# Designing a minibinder against phosphocarrier protein HPr

The target is phosphocarrier protein HPr from Eubacteriales.

Target sequence: MQETFEFVVSNPMGLHANIADQLARTASLYQSDFTLNYDGRTVNLKSVMGVISLGVPQKARLSIVVSGDDAKAGIAALTKKIQELAL

Starting binder: SDQEILDRFKALEKEVAKDLIKFLGFDPNADLSDFPPVDSVEDAEEQLRKFRRAAVESMEFVEREKGTADDPEQQRLKKQVEDRFDAMEALLQ

This is the structural model for those sequences.
Amino acid sequence: MQETFEFVVSNPMGLHANIADQLARTASLYQSDFTLNYDGRTVNLKSVMGVISLGVPQKARLSIVVSGDDAKAGIAALTKKIQELAL
Amino acid sequence: SDQEILDRFKALEKEVAKDLIKFLGFDPNADLSDFPPVDSVEDAEEQLRKFRRAAVESMEFVEREKGTADDPEQQRLKKQVEDRFDAMEALLQ
Repeated sequence: MQETFEFVVSNPMGLHANIADQLARTASLYQSDFTLNYDGRTVNLKSVMGVISLGVPQKARLSIVVSGDDAKAGIAALTKKIQELAL
Repeated sequence: SDQEILDRFKALEKEVAKDLIKFLGFDPNADLSDFPPVDSVEDAEEQLRKFRRAAVESMEFVEREKGTADDPEQQRLKKQVEDRFDAMEALLQ
């Protein structure tokens, strides 16, 4: 099972450490693989250092691919977290 | 050679991440293997620019949030991170 979610970052600081940590921790609750895509580059969303190292700025268009048996639940939780953080 | 430069770049990238994990207060057992791939010196230059900016912004955010600007250990880690970024930049020169 594979689900895809796209969004544009509105946070002025982009995906800085606190946001990266919260997204990674949310993704880590699920067994599915989470792949974050930005500007032709990819990282494991569960890796907080990978996410930070992408250098995602404000207004970046991101896509997240979730693959696994719990992918629907994972993408729903991640989408909710993104809304809560006002990304 | 370019391959030797890229191998050393990736090693320095992991060293920066170890110091950043400590500075930012993240799990010390966090996976350090999932950096964006770099296949050329030009890729490495772009990656360094992006990573350095994100790291500096993240360290400044934590300093404001936790009030740690005058904590000697935090400042030592910050300097180590900055020195390693300088080494990465020099490597690509």

All structures and binding effects here are computed estimates that only experiments could confirm.

## Helix 2 and the loop before it

A change is made to the binder's second helix: p.Phe61His. The predicted outcome for binding is essentially no change. Phe61 lies against target Met13, His16 and Asn18, while the smaller, more polar histidine keeps only His16. The starting binder remains the working design.

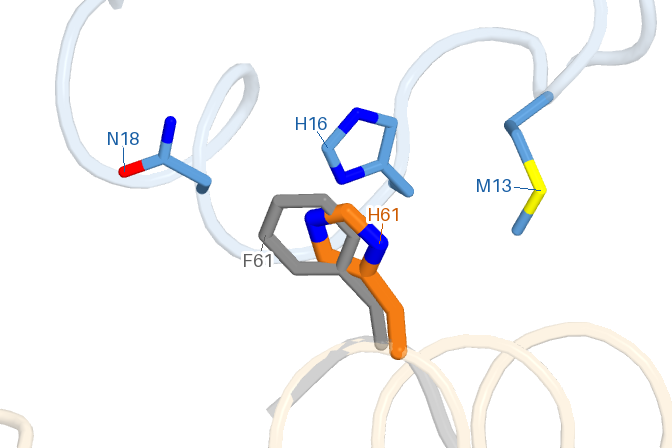
Close-up of p.Phe61His with target Met13, His16 and Asn18, showing the old side chain in gray, the new in orange and target residues in blue. Throughout, dashed lines are the polar contacts of just the one model drawn; the text follows the consensus of the predictions, so the two can differ.

In silico, p.Ala30Leu with p.Lys50Arg should raise affinity. In the binder's loop, Leu30 reaches target Val48, where alanine had no steady contact. In helix 2, Arg50 keeps lysine's salt bridge to target Asp39 and also rests against that residue, though it remains near the like-charged target Arg41. Either substitution could be responsible, and both enter the working design.

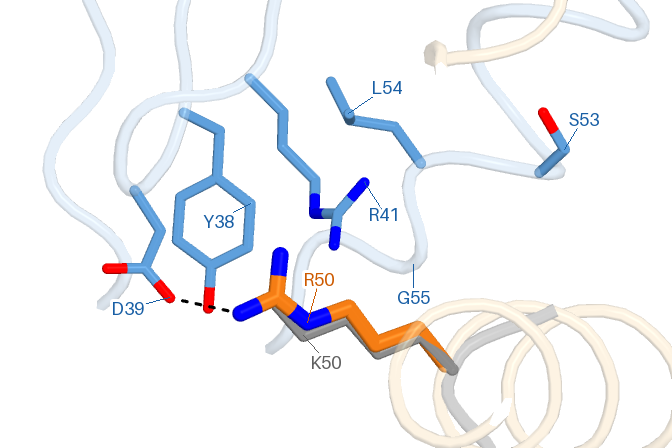
Close-up of p.Lys50Arg with target Tyr38, Asp39, Arg41, Ser53, Leu54 and Gly55.

Introducing p.Phe26Val and p.Pro36Phe into the loop sharply decreases predicted affinity. Phe26 had covered target Ala17, Asp21 and Val48, and Pro36 had met target Val43 and Leu54. The variant cannot be placed reliably on the target, so its contacts offer no explanation. Both substitutions are dropped.

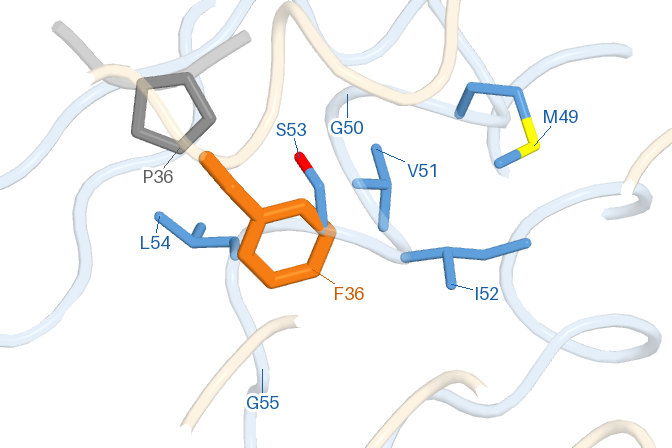
Close-up of p.Pro36Phe, with the variant laid onto the earlier design's pose, beside target Met49, Gly50, Val51, Ile52, Ser53, Leu54 and Gly55.

Carrying p.Phe61His, now alongside Leu30 and Arg50, the binder is expected to attach more firmly. Histidine again gives up target Asn18, but this time holds Met13 as well as His16. The retained methionine contact may explain the difference, a reminder that a substitution's effect can depend on its background. His61 joins the working design.

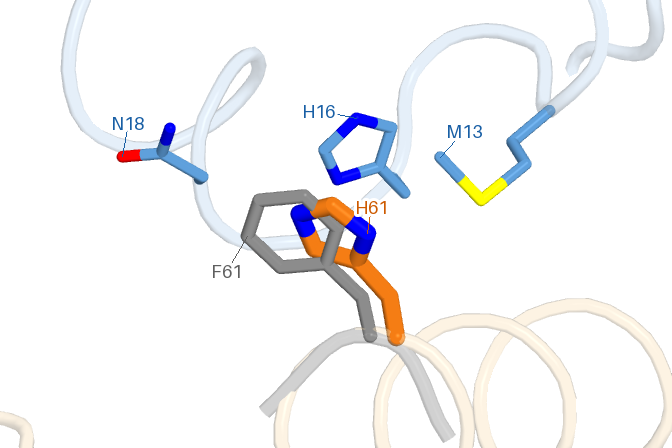
Close-up of p.Phe61His with target Met13, His16 and Asn18.

## Around target Ser47, Ser53 and their neighbors

Think of p.Asp31Leu with p.Phe51Val as a predicted downgrade to binding. Loop residue Asp31 only grazes target Ser47, whereas leucine reaches target Ala24, Arg25 and Val48. In helix 2, Val51 keeps target Ser53 but loses the Met49 contact made by phenylalanine. The pose shifts, and binder Leu32 also leaves Met49 for Ser47. Uncovering the hydrophobic methionine may outweigh the new contacts, and the pair is discarded.

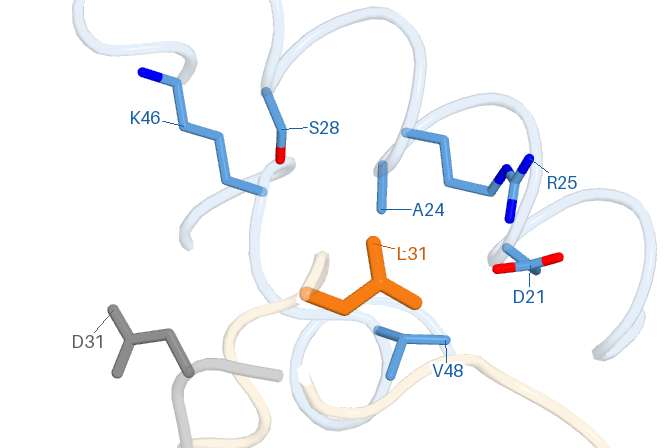
Close-up of p.Asp31Leu, with the old binder laid onto the new pose, beside target Asp21, Ala24, Arg25, Ser28, Lys46 and Val48.

Of the two, the working design and the p.Ser58Gln variant, the better predicted binder is neither. Both side chains at this helix 2 position hydrogen-bond to the backbone of target Ala17. Glutamine also reaches target His16, but binder Leu24 loses its contact with target Ala17. The changes may roughly cancel, and Ser58 stays.

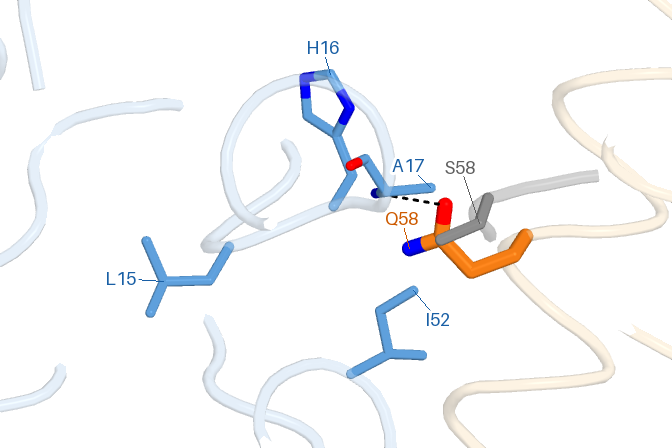
Close-up of p.Ser58Gln with target Leu15, His16, Ala17 and Ile52.

The loop next receives p.Asp34Tyr and p.Pro36Phe. The computed outcome for binding is a steep decline. Asp34 had hydrogen-bonded to target Asn44 and rested against Ser47, while Pro36 had met target Arg41, Val43 and Leu54. No dependable pose emerges, so crowding by the aromatic rings is only a guess. Neither is kept.

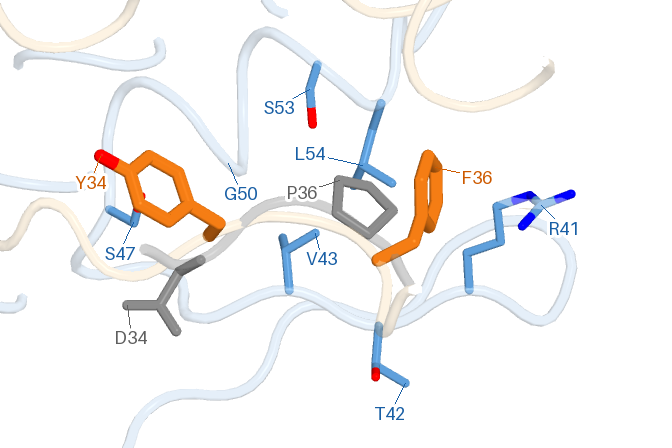
Close-up of p.Pro36Phe and p.Asp34Tyr with target Arg41, Thr42, Val43, Ser47, Gly50, Ser53 and Leu54.

In silico, p.Asp34Lys should greatly lower affinity. Lysine still touches target Asn44 and Ser47 and gains a backbone hydrogen bond with Ser47, but the bond to Asn44 disappears. Binder Leu32 and Phe51 also lose target Met49, although Phe26 gains it. A long, positive side chain may unsettle this loop, and Asp34 is retained.

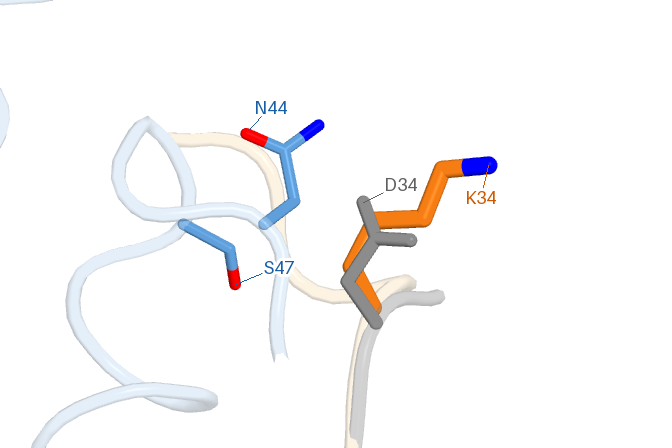
Close-up of p.Asp34Lys with target Asn44 and Ser47.

Introducing p.Arg53Gln into helix 2 decreases predicted affinity. Arginine only brushes target Gly55, and the shorter, neutral glutamine has no lasting contact. Binder Asp34 and Ser58 also lose some packing against the target. Arginine's reach or charge may matter more than its light contact suggests, and it stays.

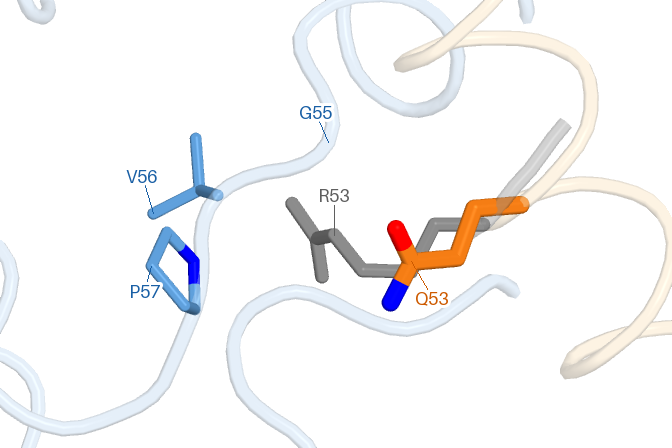
Close-up of p.Arg53Gln with target Gly55, Val56 and Pro57.

## Helix 1 and the residues near target Met49

Carrying p.Ala17Val in helix 1, the binder is predicted to attach far less firmly. Valine touches target Met49 just as alanine does, but binder Ile21 and Leu32 lose that residue, while Phe26 gains it. Rearrangement of this hydrophobic cluster may be the cost. The working design keeps alanine.

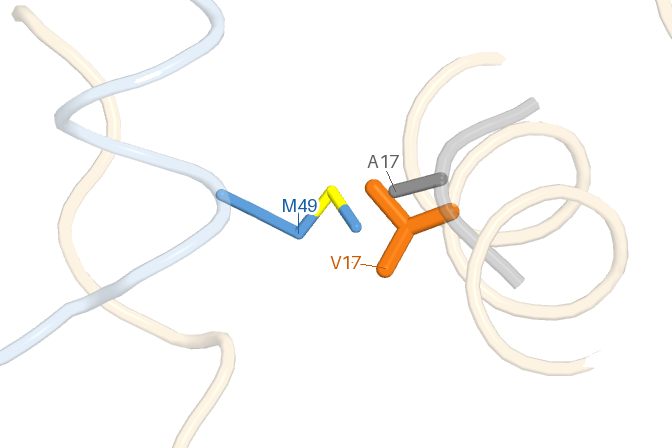
Close-up of p.Ala17Val with target Met49.

Think of p.Asp34Ser as a neutral substitution for predicted binding. Serine lacks the hydrogen bond to target Asn44 and only skims Val43, Asn44, Ser47 and Gly50. That bond therefore seems dispensable, and its loss alone is unlikely to explain the lysine result. A short, polar side chain appears sufficient, though Asp34 remains in place.

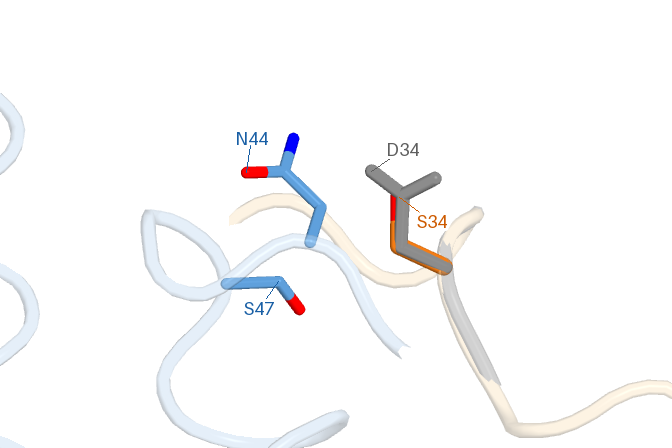
Close-up of p.Asp34Ser with target Asn44 and Ser47.

Between the working design and a variant with p.Pro36Phe alone, the better predicted binder is the working design, by a wide margin. Phenylalanine keeps target Arg41 but loses Val43 and Leu54, and binder Gln47 loses its hydrogen bond to the backbone of target Ser53. Proline's compact, rigid ring probably shapes the loop to fit here. This substitution could account for both earlier declines that included it, without clearing its partners.

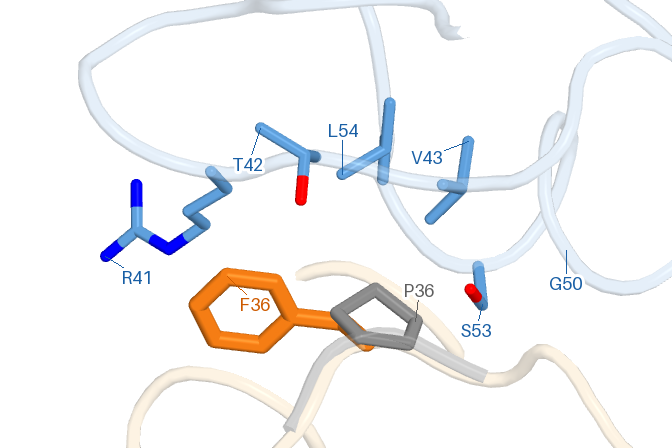
Close-up of p.Pro36Phe with target Arg41, Thr42, Val43, Gly50, Ser53 and Leu54.

Two hydroxyl groups are added to the binder: p.Phe35Tyr and p.Phe51Tyr. The modelled outcome for binding is a large decline. Both phenylalanines touch target Met49 and Ser53; Tyr51 keeps both contacts, but Tyr35 loses Met49. Binder Gln47 loses its bond to the Ser53 backbone, and His61 leaves target His16. Polar tips may fit poorly here, though neither substitution can be singled out. Both are rejected.

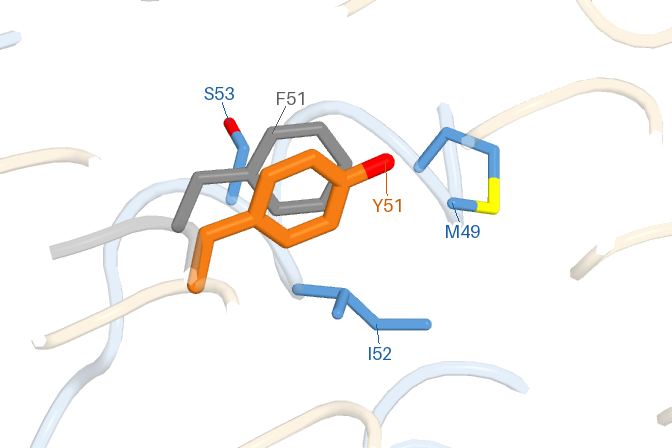
Close-up of p.Phe51Tyr with target Met49, Ile52 and Ser53.

## From target Met13 to the Met49–Gly55 stretch

In silico, p.Glu57Val should raise affinity substantially. At this helix 2 position, glutamate makes only glancing contact with target Met13, whereas valine settles against it. A nonpolar side chain is a natural partner for methionine, and probably avoids the cost of stripping water from a charge. Val57 enters the working design.

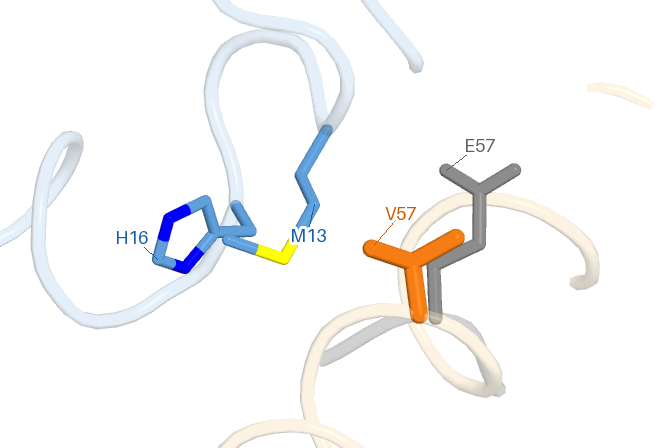
Close-up of p.Glu57Val with target Met13 and His16.

Introducing p.Asp34Gly and p.Phe35Leu markedly decreases predicted affinity. Glycine replaces aspartate's packing against target Asn44 and Ser47 with faint contacts, and Leu35 meets target Met49 instead of Ser53. Binder Arg53 also loses a hydrogen bond to the backbone of target Gly55. A floppier loop or the missing aromatic ring could be responsible, and neither substitution is carried forward.

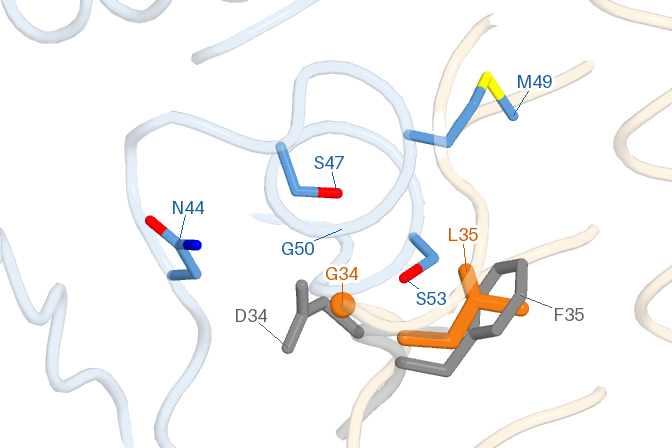
Close-up of p.Asp34Gly and p.Phe35Leu with target Asn44, Ser47, Met49, Gly50 and Ser53.

Carrying p.Ala54Gly in helix 2, the binder is expected to attach more firmly. Alanine presses against target Ile52, while glycine only brushes Ile52 and Gly55. Elsewhere, binder Asp43 gains a salt bridge to target Arg41, Phe51 a backbone-to-backbone hydrogen bond with target Ser53, and Arg64 a contact with target Met13. Binder Pro36 loses target Leu54, and Phe51 loses Met49. Glycine usually destabilizes helices, but removing the methyl may let this one sit closer. Gly54 is kept.

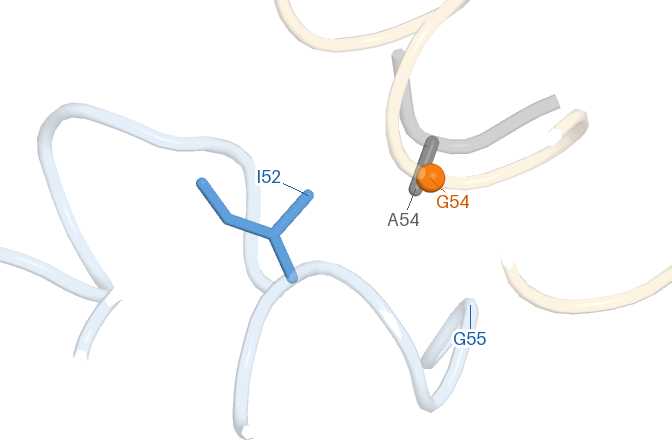
Close-up of p.Ala54Gly with target Ile52 and Gly55.

Think of p.Ala17Ile as roughly neutral for predicted binding. Isoleucine maintains the contact with target Met49, and binder Phe51 gains Met49 and Ile52, while Gln47 loses its bond to the Ser53 backbone. Since isoleucine is larger than valine and also branched, neither size nor branching alone explains valine's decline. The background has changed, but the contacts do not settle the difference. Alanine stays.

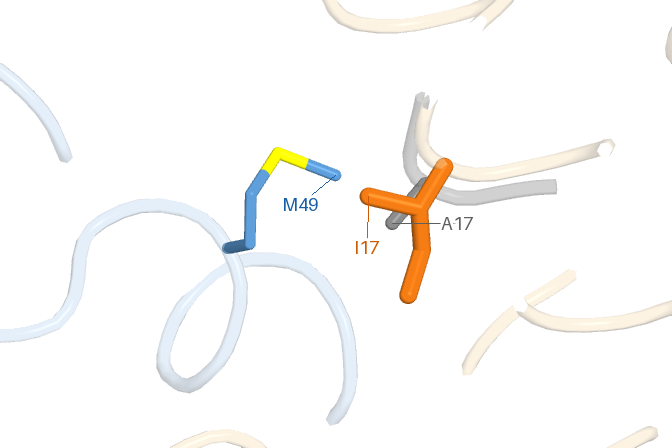
Close-up of p.Ala17Ile with target Met49.

## The whole interface

The best design carries p.Ala30Leu, p.Lys50Arg, p.Ala54Gly, p.Glu57Val and p.Phe61His. It is predicted to bind far better than the starting binder, with a confidently modelled interface.

Final binder: SDQEILDRFKALEKEVAKDLIKFLGFDPNLDLSDFPPVDSVEDAEEQLRRFRRGAVVSMEHVEREKGTADDPEQQRLKKQVEDRFDAMEALLQ

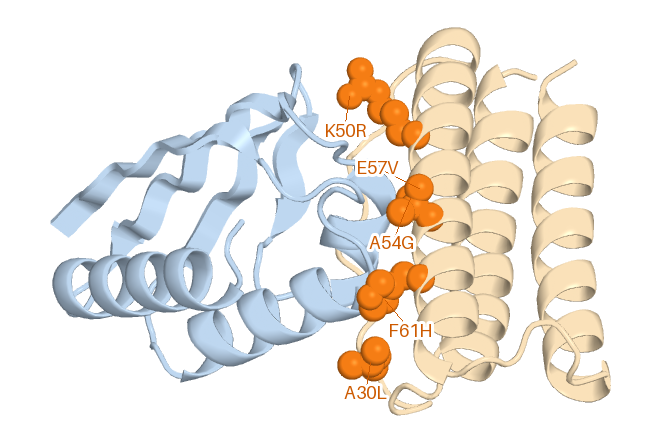
The final complex, with the target in pale blue, the binder in pale orange and side chains that differ from the start as orange spheres.

The predictions favor nonpolar cover for two target methionines. Met49 is surrounded by binder Ala17, Leu20, Ile21, Phe26, Leu32 and Phe35. Met13 is met by binder Val57, His61 and Arg64, with valine giving the largest predicted gain.

Along target Ile52 to Gly55, they favor a close fit: glycine at binder position 54, with Gln47, Phe51 and Arg53 hydrogen-bonding to the target backbone. Binder Ser58 does likewise at target Ala17. Opposite charges pair nearby, binder Arg50 with target Asp39 and binder Asp43 with target Arg41. Arg50 was only tested together with Leu30, which has no steady contact in the final model.

In the binder's loop, the predictions favor proline at 36 and a short, polar residue at 34. They argue against phenylalanine at 36, lysine at 34, glutamine at 53 and valine at 17. Every variant that replaced Phe26, Phe35 or Phe51 also lost predicted affinity, so keeping those rings is prudent, although none was changed on its own.